Designing a minibinder against a hemerythrin-like protein

The binder covers a helical surface on a hemerythrin-like domain-containing protein from Planctomycetota. This surface combines a cluster of glutamates with a stretch of threonine, leucine and valine side chains, bordered by an arginine, an aspartate and a histidine. All structures and binding effects described here are computed, and none has been measured.

Target sequence: MEIFQTLKKDHKIVLDLLEKMENSSERARKTREQSYSKFKKEIMQHMHGEESTFYKFLLQHDDMKELVYEAIEEHRTVRLSLPDLDSKDVTDEQWKPILTVVAELVKHHISEEEDELFEKAQEFIDEETDQQLVSEFETAKQEAEISV

Starting binder, 89 residues: MSKLDKKIKKEVKKLIAKVKKILGKVDPKFAQRIIYLQRLYISNLENPKLSKEIAELTLFYFRKFQKKHPKMRKEAKEFEDEFKKIVSQ

A model of the two together, with the target as the first chain:
Amino acid sequence: MEIFQTLKKDHKIVLDLLEKMENSSERARKTREQSYSKFKKEIMQHMHGEESTFYKFLLQHDDMKELVYEAIEEHRTVRLSLPDLDSKDVTDEQWKPILTVVAELVKHHISEEEDELFEKAQEFIDEETDQQLVSEFETAKQEAEISV
Amino acid sequence: MSKLDKKIKKEVKKLIAKVKKILGKVDPKFAQRIIYLQRLYISNLENPKLSKEIAELTLFYFRKFQKKHPKMRKEAKEFEDEFKKIVSQ
């Protein structure tokens, strides 16, 4: 199913950026700044795309509502944590501990989504819906990039 | 800082210690998510809209912990209720 592979591709990008930042030395200012800037862009566009397309579709199905509402709450939590990181210089001794908690929030969310939410969602997605969701998701991500 | 804010901060810090000691033994990563949100809550008491949202998310993760760890439901529910009482002052 292409929508799941499309979402998993974004998840991999985000997880790789988090790993790069978590493994970076305290003195790796340029690496941390560049990776964080890209991580923030990728996760914010991804969450907007999911909420406005994939989650919106799934909410039409009562069986999916609990899982989707929980995923939205997890998205809200990630969004609330980003200003906390933004307020600190990437070489601040508190930056990496906070990043580690944010990474665990993101990893937890991705794991539940890929293991449970996708498994249940596939019964509601036929080939035509799959193609439409992929197109809508990619468009919604692009709109988030332009929007402030 | 107001007298109420100082009281809330003190009460939340005591609850953080309980969460770490009791829930942290069962699932330290999950407990750390709850603790992070509790700390974020007390750091934002001056912003009522933001602190209310953080409190709601903290309560959400207490309930999620109860679902994930049914054997700890009583303890996690007691901590959820304690936090709810603190934030509703």

The binder engages through its second and third helices. On helix 2, R33 meets target L105 and H108, while Y36 hydrogen bonds to target D84. On helix 3, L57 lies against target E73, R76, T77 and L80, while F60, K64 and K67 face the glutamate cluster. Each variant is built from and compared with the incumbent, the top-ranked design at that point.

1. L37V+E53P ranks far worse than the starting design and is discarded. On helix 2, the shorter valine loses leucine's contact with target T77. Proline at 53 still touches target L80, but it lacks a backbone amide hydrogen and may distort helix 3. The binder docks differently, and either substitution could be responsible.

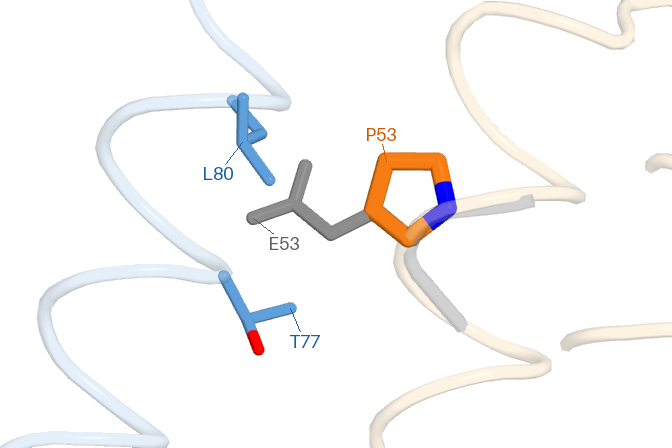
E53P near target T77 and L80, with the old binder laid onto the new pose; close-ups show the old side chain in gray, the new in orange and target residues in blue. The close-ups each come from a single predicted structure, whose polar contacts are dashed; a bond that most other predictions lack is treated as absent in the text.

2. K67R leaves predicted binding about the same, so lysine stays. On helix 3, arginine keeps the salt bridge to target E70 but loses the one to E66, while binder Y61 gains contact with target L105. Either positive side chain seems acceptable beside these glutamates.

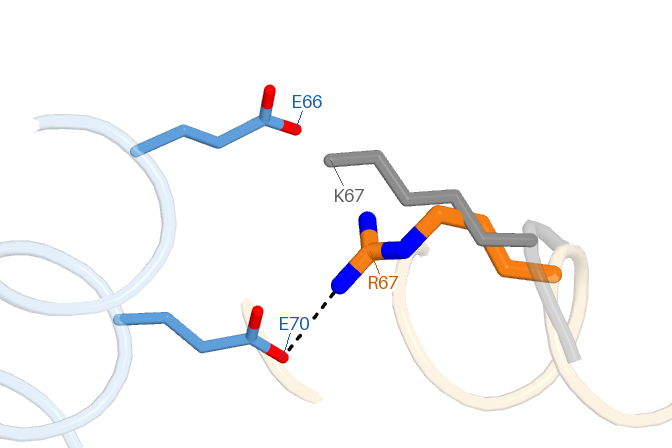
K67R with target E66 and E70.

3. L57V is predicted to strengthen binding and becomes the incumbent. Valine gives up target E73 but retains R76, T77 and L80. Elsewhere, binder R33 forms a salt bridge with target E104, and binder I54 and Y61 reach target L80 and L105, respectively. A smaller side chain here may let the neighboring surfaces settle together.

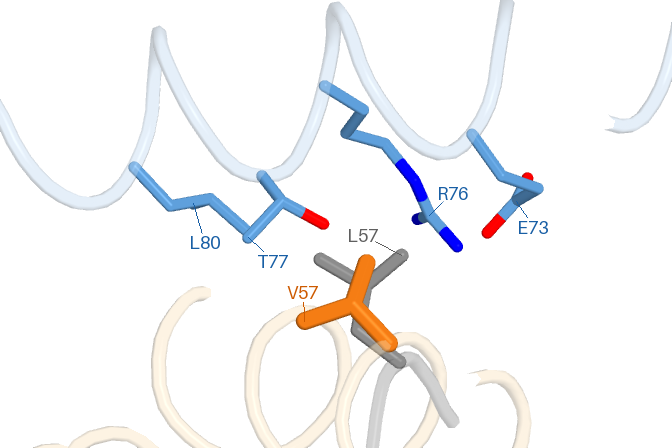
L57V with target E73, R76, T77 and L80.

4. With Y36F+K64V, the design is much less likely to bind, by the model, and the pair is dropped. Phenylalanine lacks the hydroxyl that bonds to target D84, and valine cannot replace lysine's salt bridges to target E70, E74 and E112. The binder can no longer be placed reliably, and the two losses cannot be weighed separately.

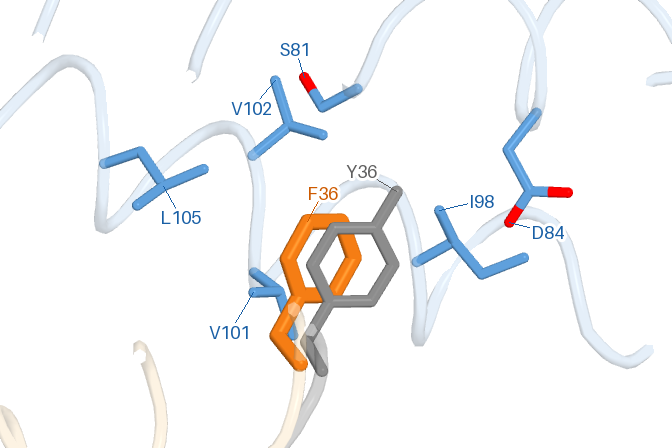
Y36F with target S81, D84, I98, V101, V102 and L105.

5. R33H ranks about level with the incumbent and is not adopted. Histidine touches target E104 and L105 but gives up arginine's salt bridge to E104 and its contact with H108. Binder K29 also leaves target E104. This suggests that the salt bridge from position 33 is dispensable.

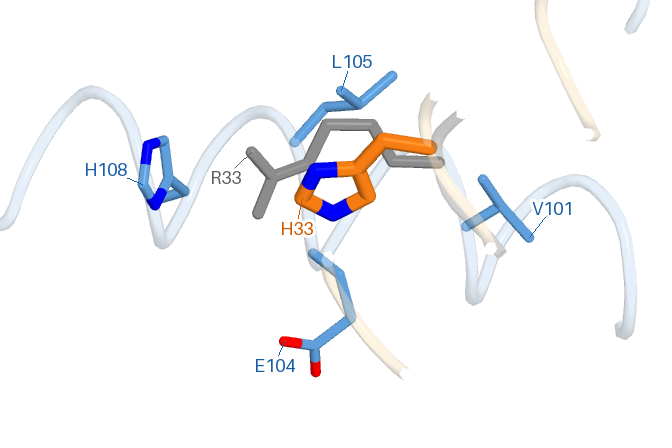
R33H with target V101, E104, L105 and H108.

6. E53W+F60K is predicted to weaken binding greatly, so the incumbent stands. On helix 3, a bulky tryptophan replaces the glutamate beside target L80, and lysine replaces the ring lying across target E70, E73 and E74. The resulting arrangement is too uncertain to show what either new side chain does.

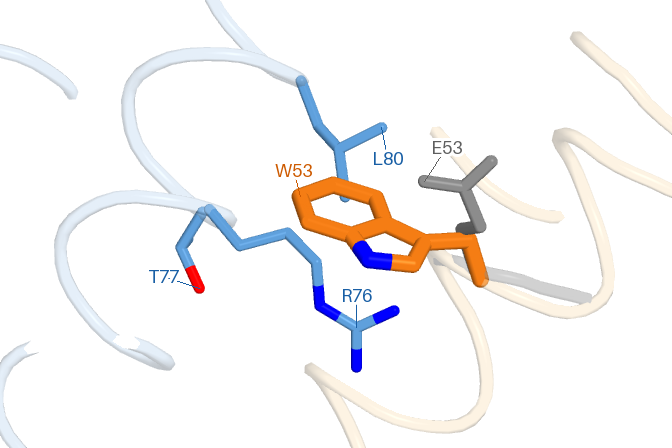
E53W with target R76, T77 and L80, the variant laid onto the earlier design's pose.

7. Q66M makes no appreciable difference to the ranking and is left out. Neither glutamine nor methionine at this helix 3 position keeps in contact with the target, which probably explains the indifference.

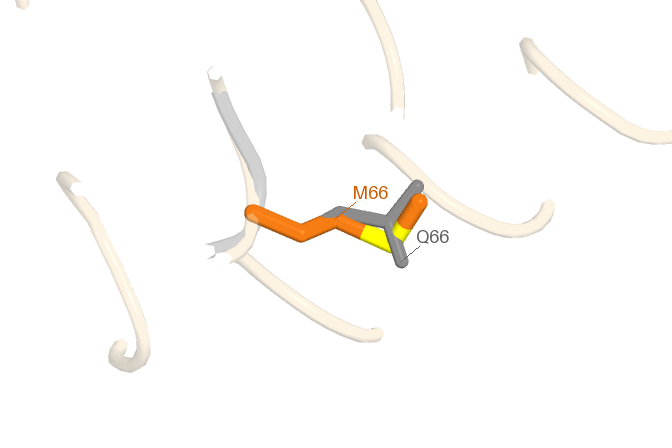
Q66M, with no target residue close enough to be drawn.

8. V57Y ranks far worse and is rejected. Valine fits against target R76, T77 and L80, whereas with tyrosine the model finds no dependable binding arrangement. The likely cause is size: a large ring in this space could hold the helices apart.

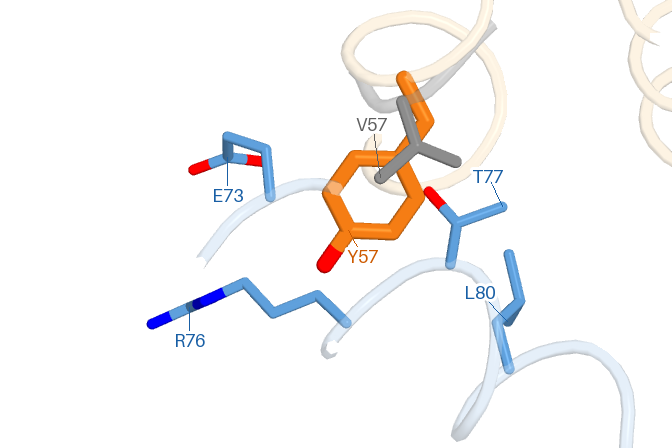
V57Y with target E73, R76, T77 and L80.

9. L40V+V57F makes binding much less likely, by the model, and neither is kept. The first shortens a helix 2 side chain that touches target D84, and the second puts a ring beside target T77 and L80. The docking is uncertain. Crowding at 57 would fit the tyrosine result, although L40V may contribute.

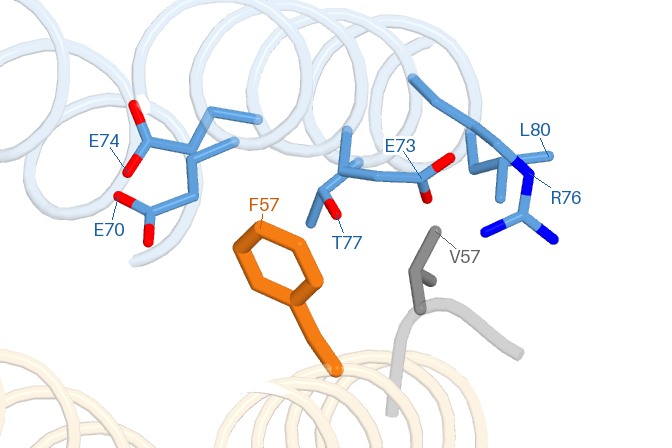
V57F with target E70, E73, E74, R76, T77 and L80.

10. For V57Y+F60K, the prediction is much weaker binding, and the incumbent remains. Helix 3 loses both its compact valine by target T77 and its ring over the target glutamates, and no trustworthy placement emerges. V57Y alone already carries a large penalty, so this says little about F60K.

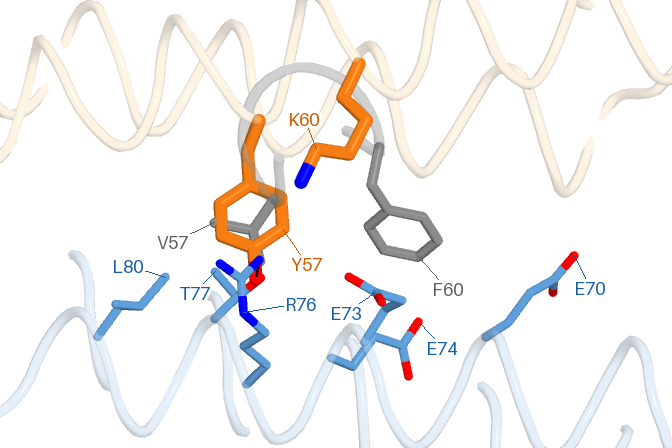
V57Y+F60K with target E70, E73, E74, R76, T77 and L80.

11. R33M+L50Y ranks better, and both substitutions join L57V in the incumbent. Methionine gives up the salt bridge but lies along target E104, L105 and H108, a partly nonpolar patch that plausibly suits its flexible chain. On helix 3, L50 only grazes target L80, whereas tyrosine rests against it and hydrogen bonds to its backbone. Binder F30 now meets target H108 and binder E53 forms a salt bridge with target R76, while binder I54 leaves target L80. The gain cannot be assigned to either substitution alone.

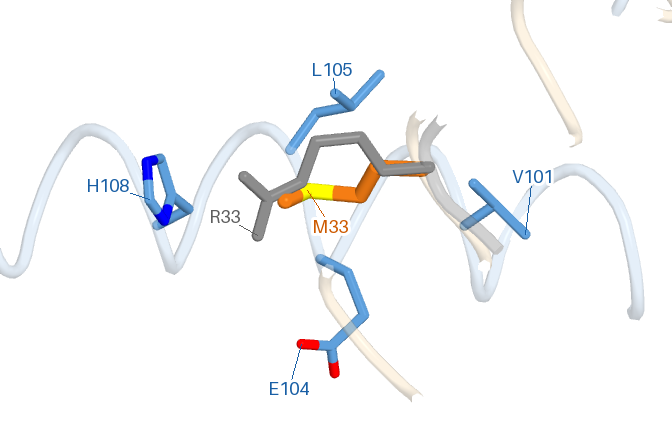
R33M with target V101, E104, L105 and H108.

12. F60K on its own is predicted to weaken binding, so phenylalanine stays. The ring spans target E70, E73 and E74, but lysine touches only E73. Binder K64 also loses its salt bridges to target E70 and E112 and its contact with H108, while new contacts, such as binder Y36 with target L105, do not compensate. Glutamates have nonpolar stems, and covering them may be worth more here than adding an opposite charge.

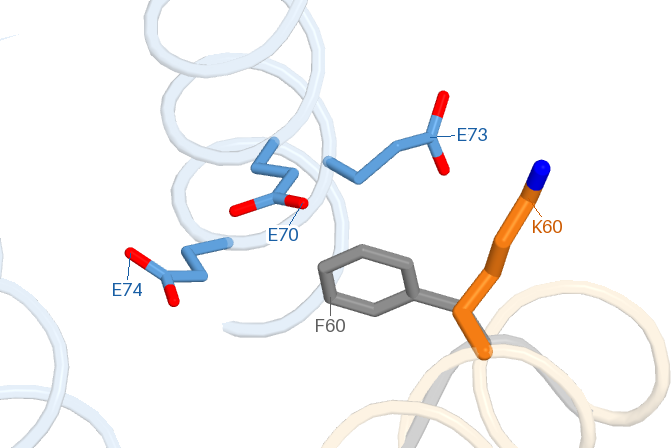
F60K with target E70, E73 and E74.

13. E56Q+K67V is about as likely to bind as the incumbent, by the model, and is not carried forward. On helix 3, glutamine turns the salt bridge with target R76 into a hydrogen bond. Valine abandons the bridges to target E66 and E70. These charge pairs may add little, perhaps because water competes for them.

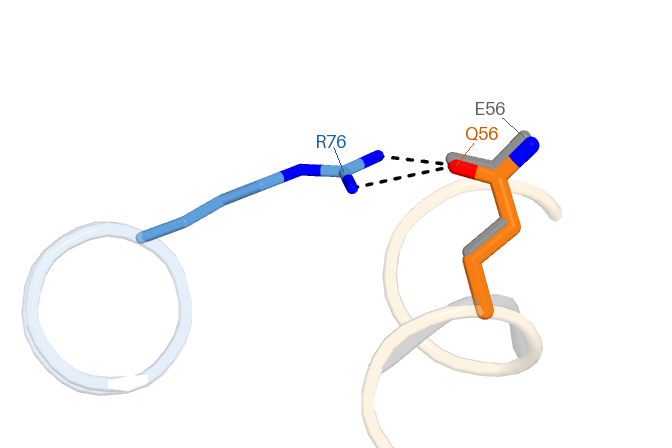
E56Q with target R76.

14. E56G leaves the ranking essentially unchanged, and glutamate is retained. Glycine has no side chain to reach target R76, so this variant tests that salt bridge more directly and suggests it is expendable.

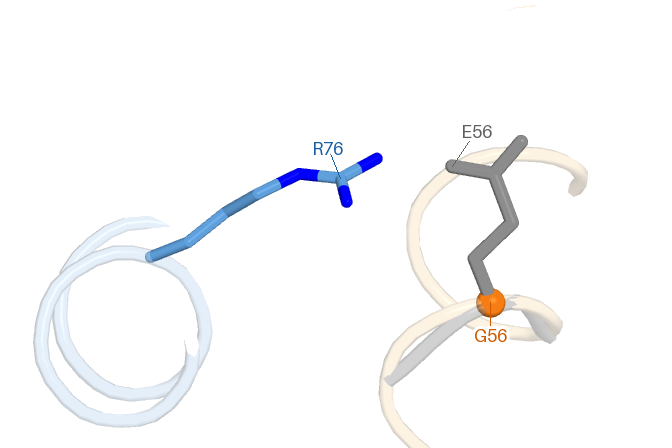
E56G with target R76.

15. L40Q+K67E ranks worse and is set aside. Glutamine still touches target D84, but the new glutamate puts negative charge close to target E66 and E70. Binder Y36 loses some contact with target D84, and binder K64 loses its bridge to target E74 and its contact with H108. Since arginine and valine appear tolerated at 67, repulsion is a plausible cause, though L40Q may share the blame.

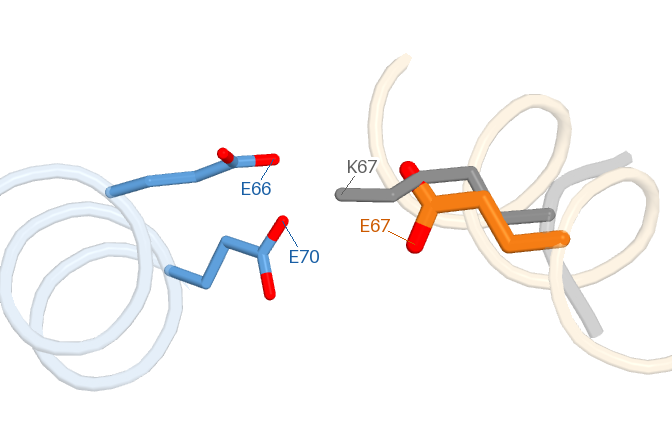
K67E with target E66 and E70.

16. Y36Q is predicted to weaken binding sharply, so tyrosine stays. Its ring lies against target S81, D84, I98 and V101, with a hydrogen bond to D84, while glutamine reaches only V101. Glutamine can form hydrogen bonds too, but apparently lacks the reach and broad surface this site needs.

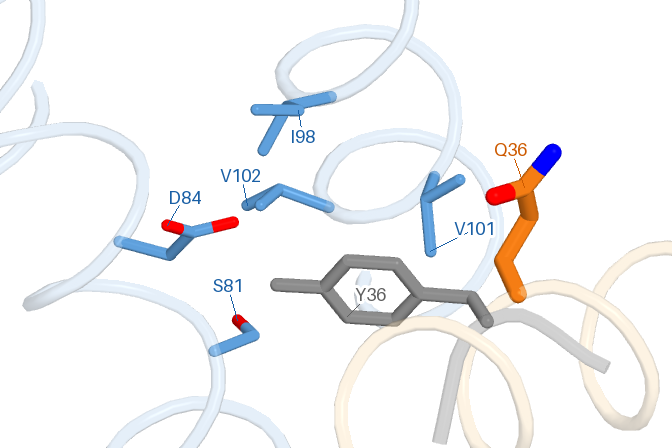
Y36Q with target S81, D84, I98, V101 and V102.

17. With Y61L, predicted binding hardly moves, and the incumbent is kept. Tyrosine on helix 3 contacts target T77 and L105, whereas leucine only brushes L105. Binder Y50 gains target P83, and binder K64 loses target H108. The contacts do not clearly explain why losing the ring costs so little.

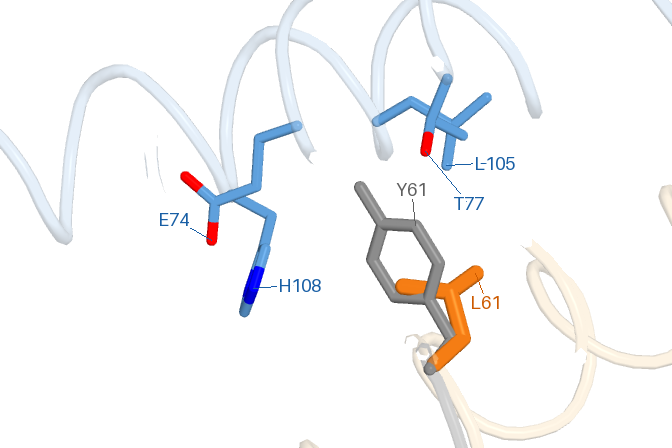
Y61L with target E74, T77, L105 and H108.

18. Y36F+V57L ranks far worse and is not retained. Phenylalanine keeps target S81 and V101 but loses I98 and D84, including the hydrogen bond, and binder L40 also leaves target D84. Leucine regains target E73 while reversing the favorable substitution of variant 3. Both the missing hydroxyl and the added bulk may matter, in unknown proportions.

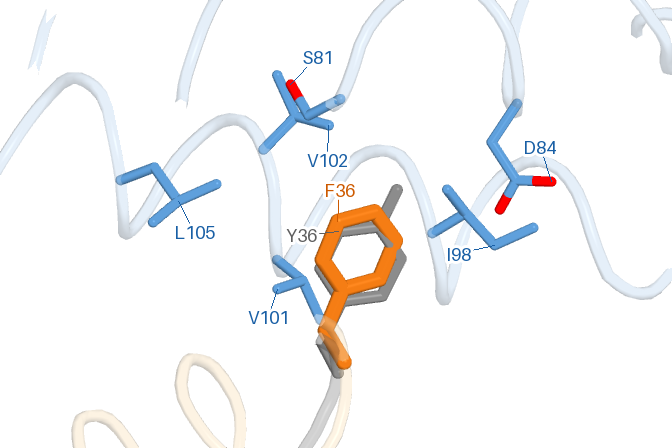
Y36F with target S81, D84, I98, V101, V102 and L105.

The best design overall is variant 11, which carries R33M+L50Y+L57V. It ranks far better than the start, and its interface is predicted with confidence.

Final sequence: MSKLDKKIKKEVKKLIAKVKKILGKVDPKFAQMIIYLQRLYISNLENPKYSKEIAEVTLFYFRKFQKKHPKMRKEAKEFEDEFKKIVSQ

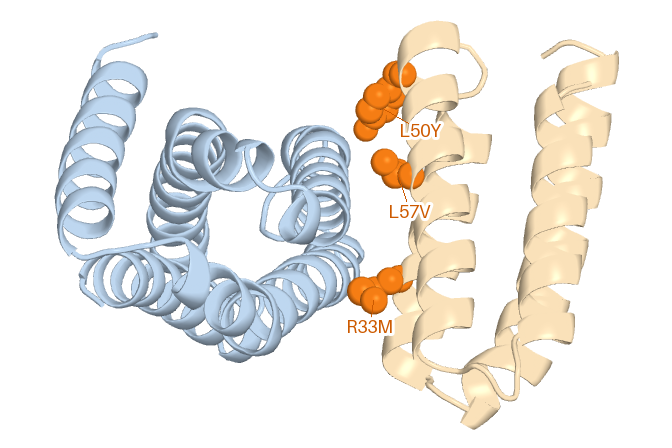
The whole final complex, with the target in pale blue, the binder in pale orange and the side chains changed by R33M+L50Y+L57V as orange spheres.

Against this target, the predictions favor an interface built around binder positions 36, 57 and 60. Tyrosine suits 36, where it covers target V101 and bonds to D84, although the hydroxyl's share is never isolated. Position 57 does best with a compact valine against target R76, T77 and L80, and 60 prefers phenylalanine to lysine over the glutamates. Methionine at 33 and tyrosine at 50 are favored as a pair. Lysine at 64 is worth keeping for its salt bridges to target E70, E74 and E112, though it is only ever replaced alongside another substitution.

Binder positions 56, 61 and 66 appear more forgiving, as does 67 with a positive or neutral side chain. The predictions argue against bulk at 57 and against trading the rings at 36 and 60 for flexible polar side chains. With less certainty, they also discourage proline within helix 3 and negative charge facing target E66 and E70.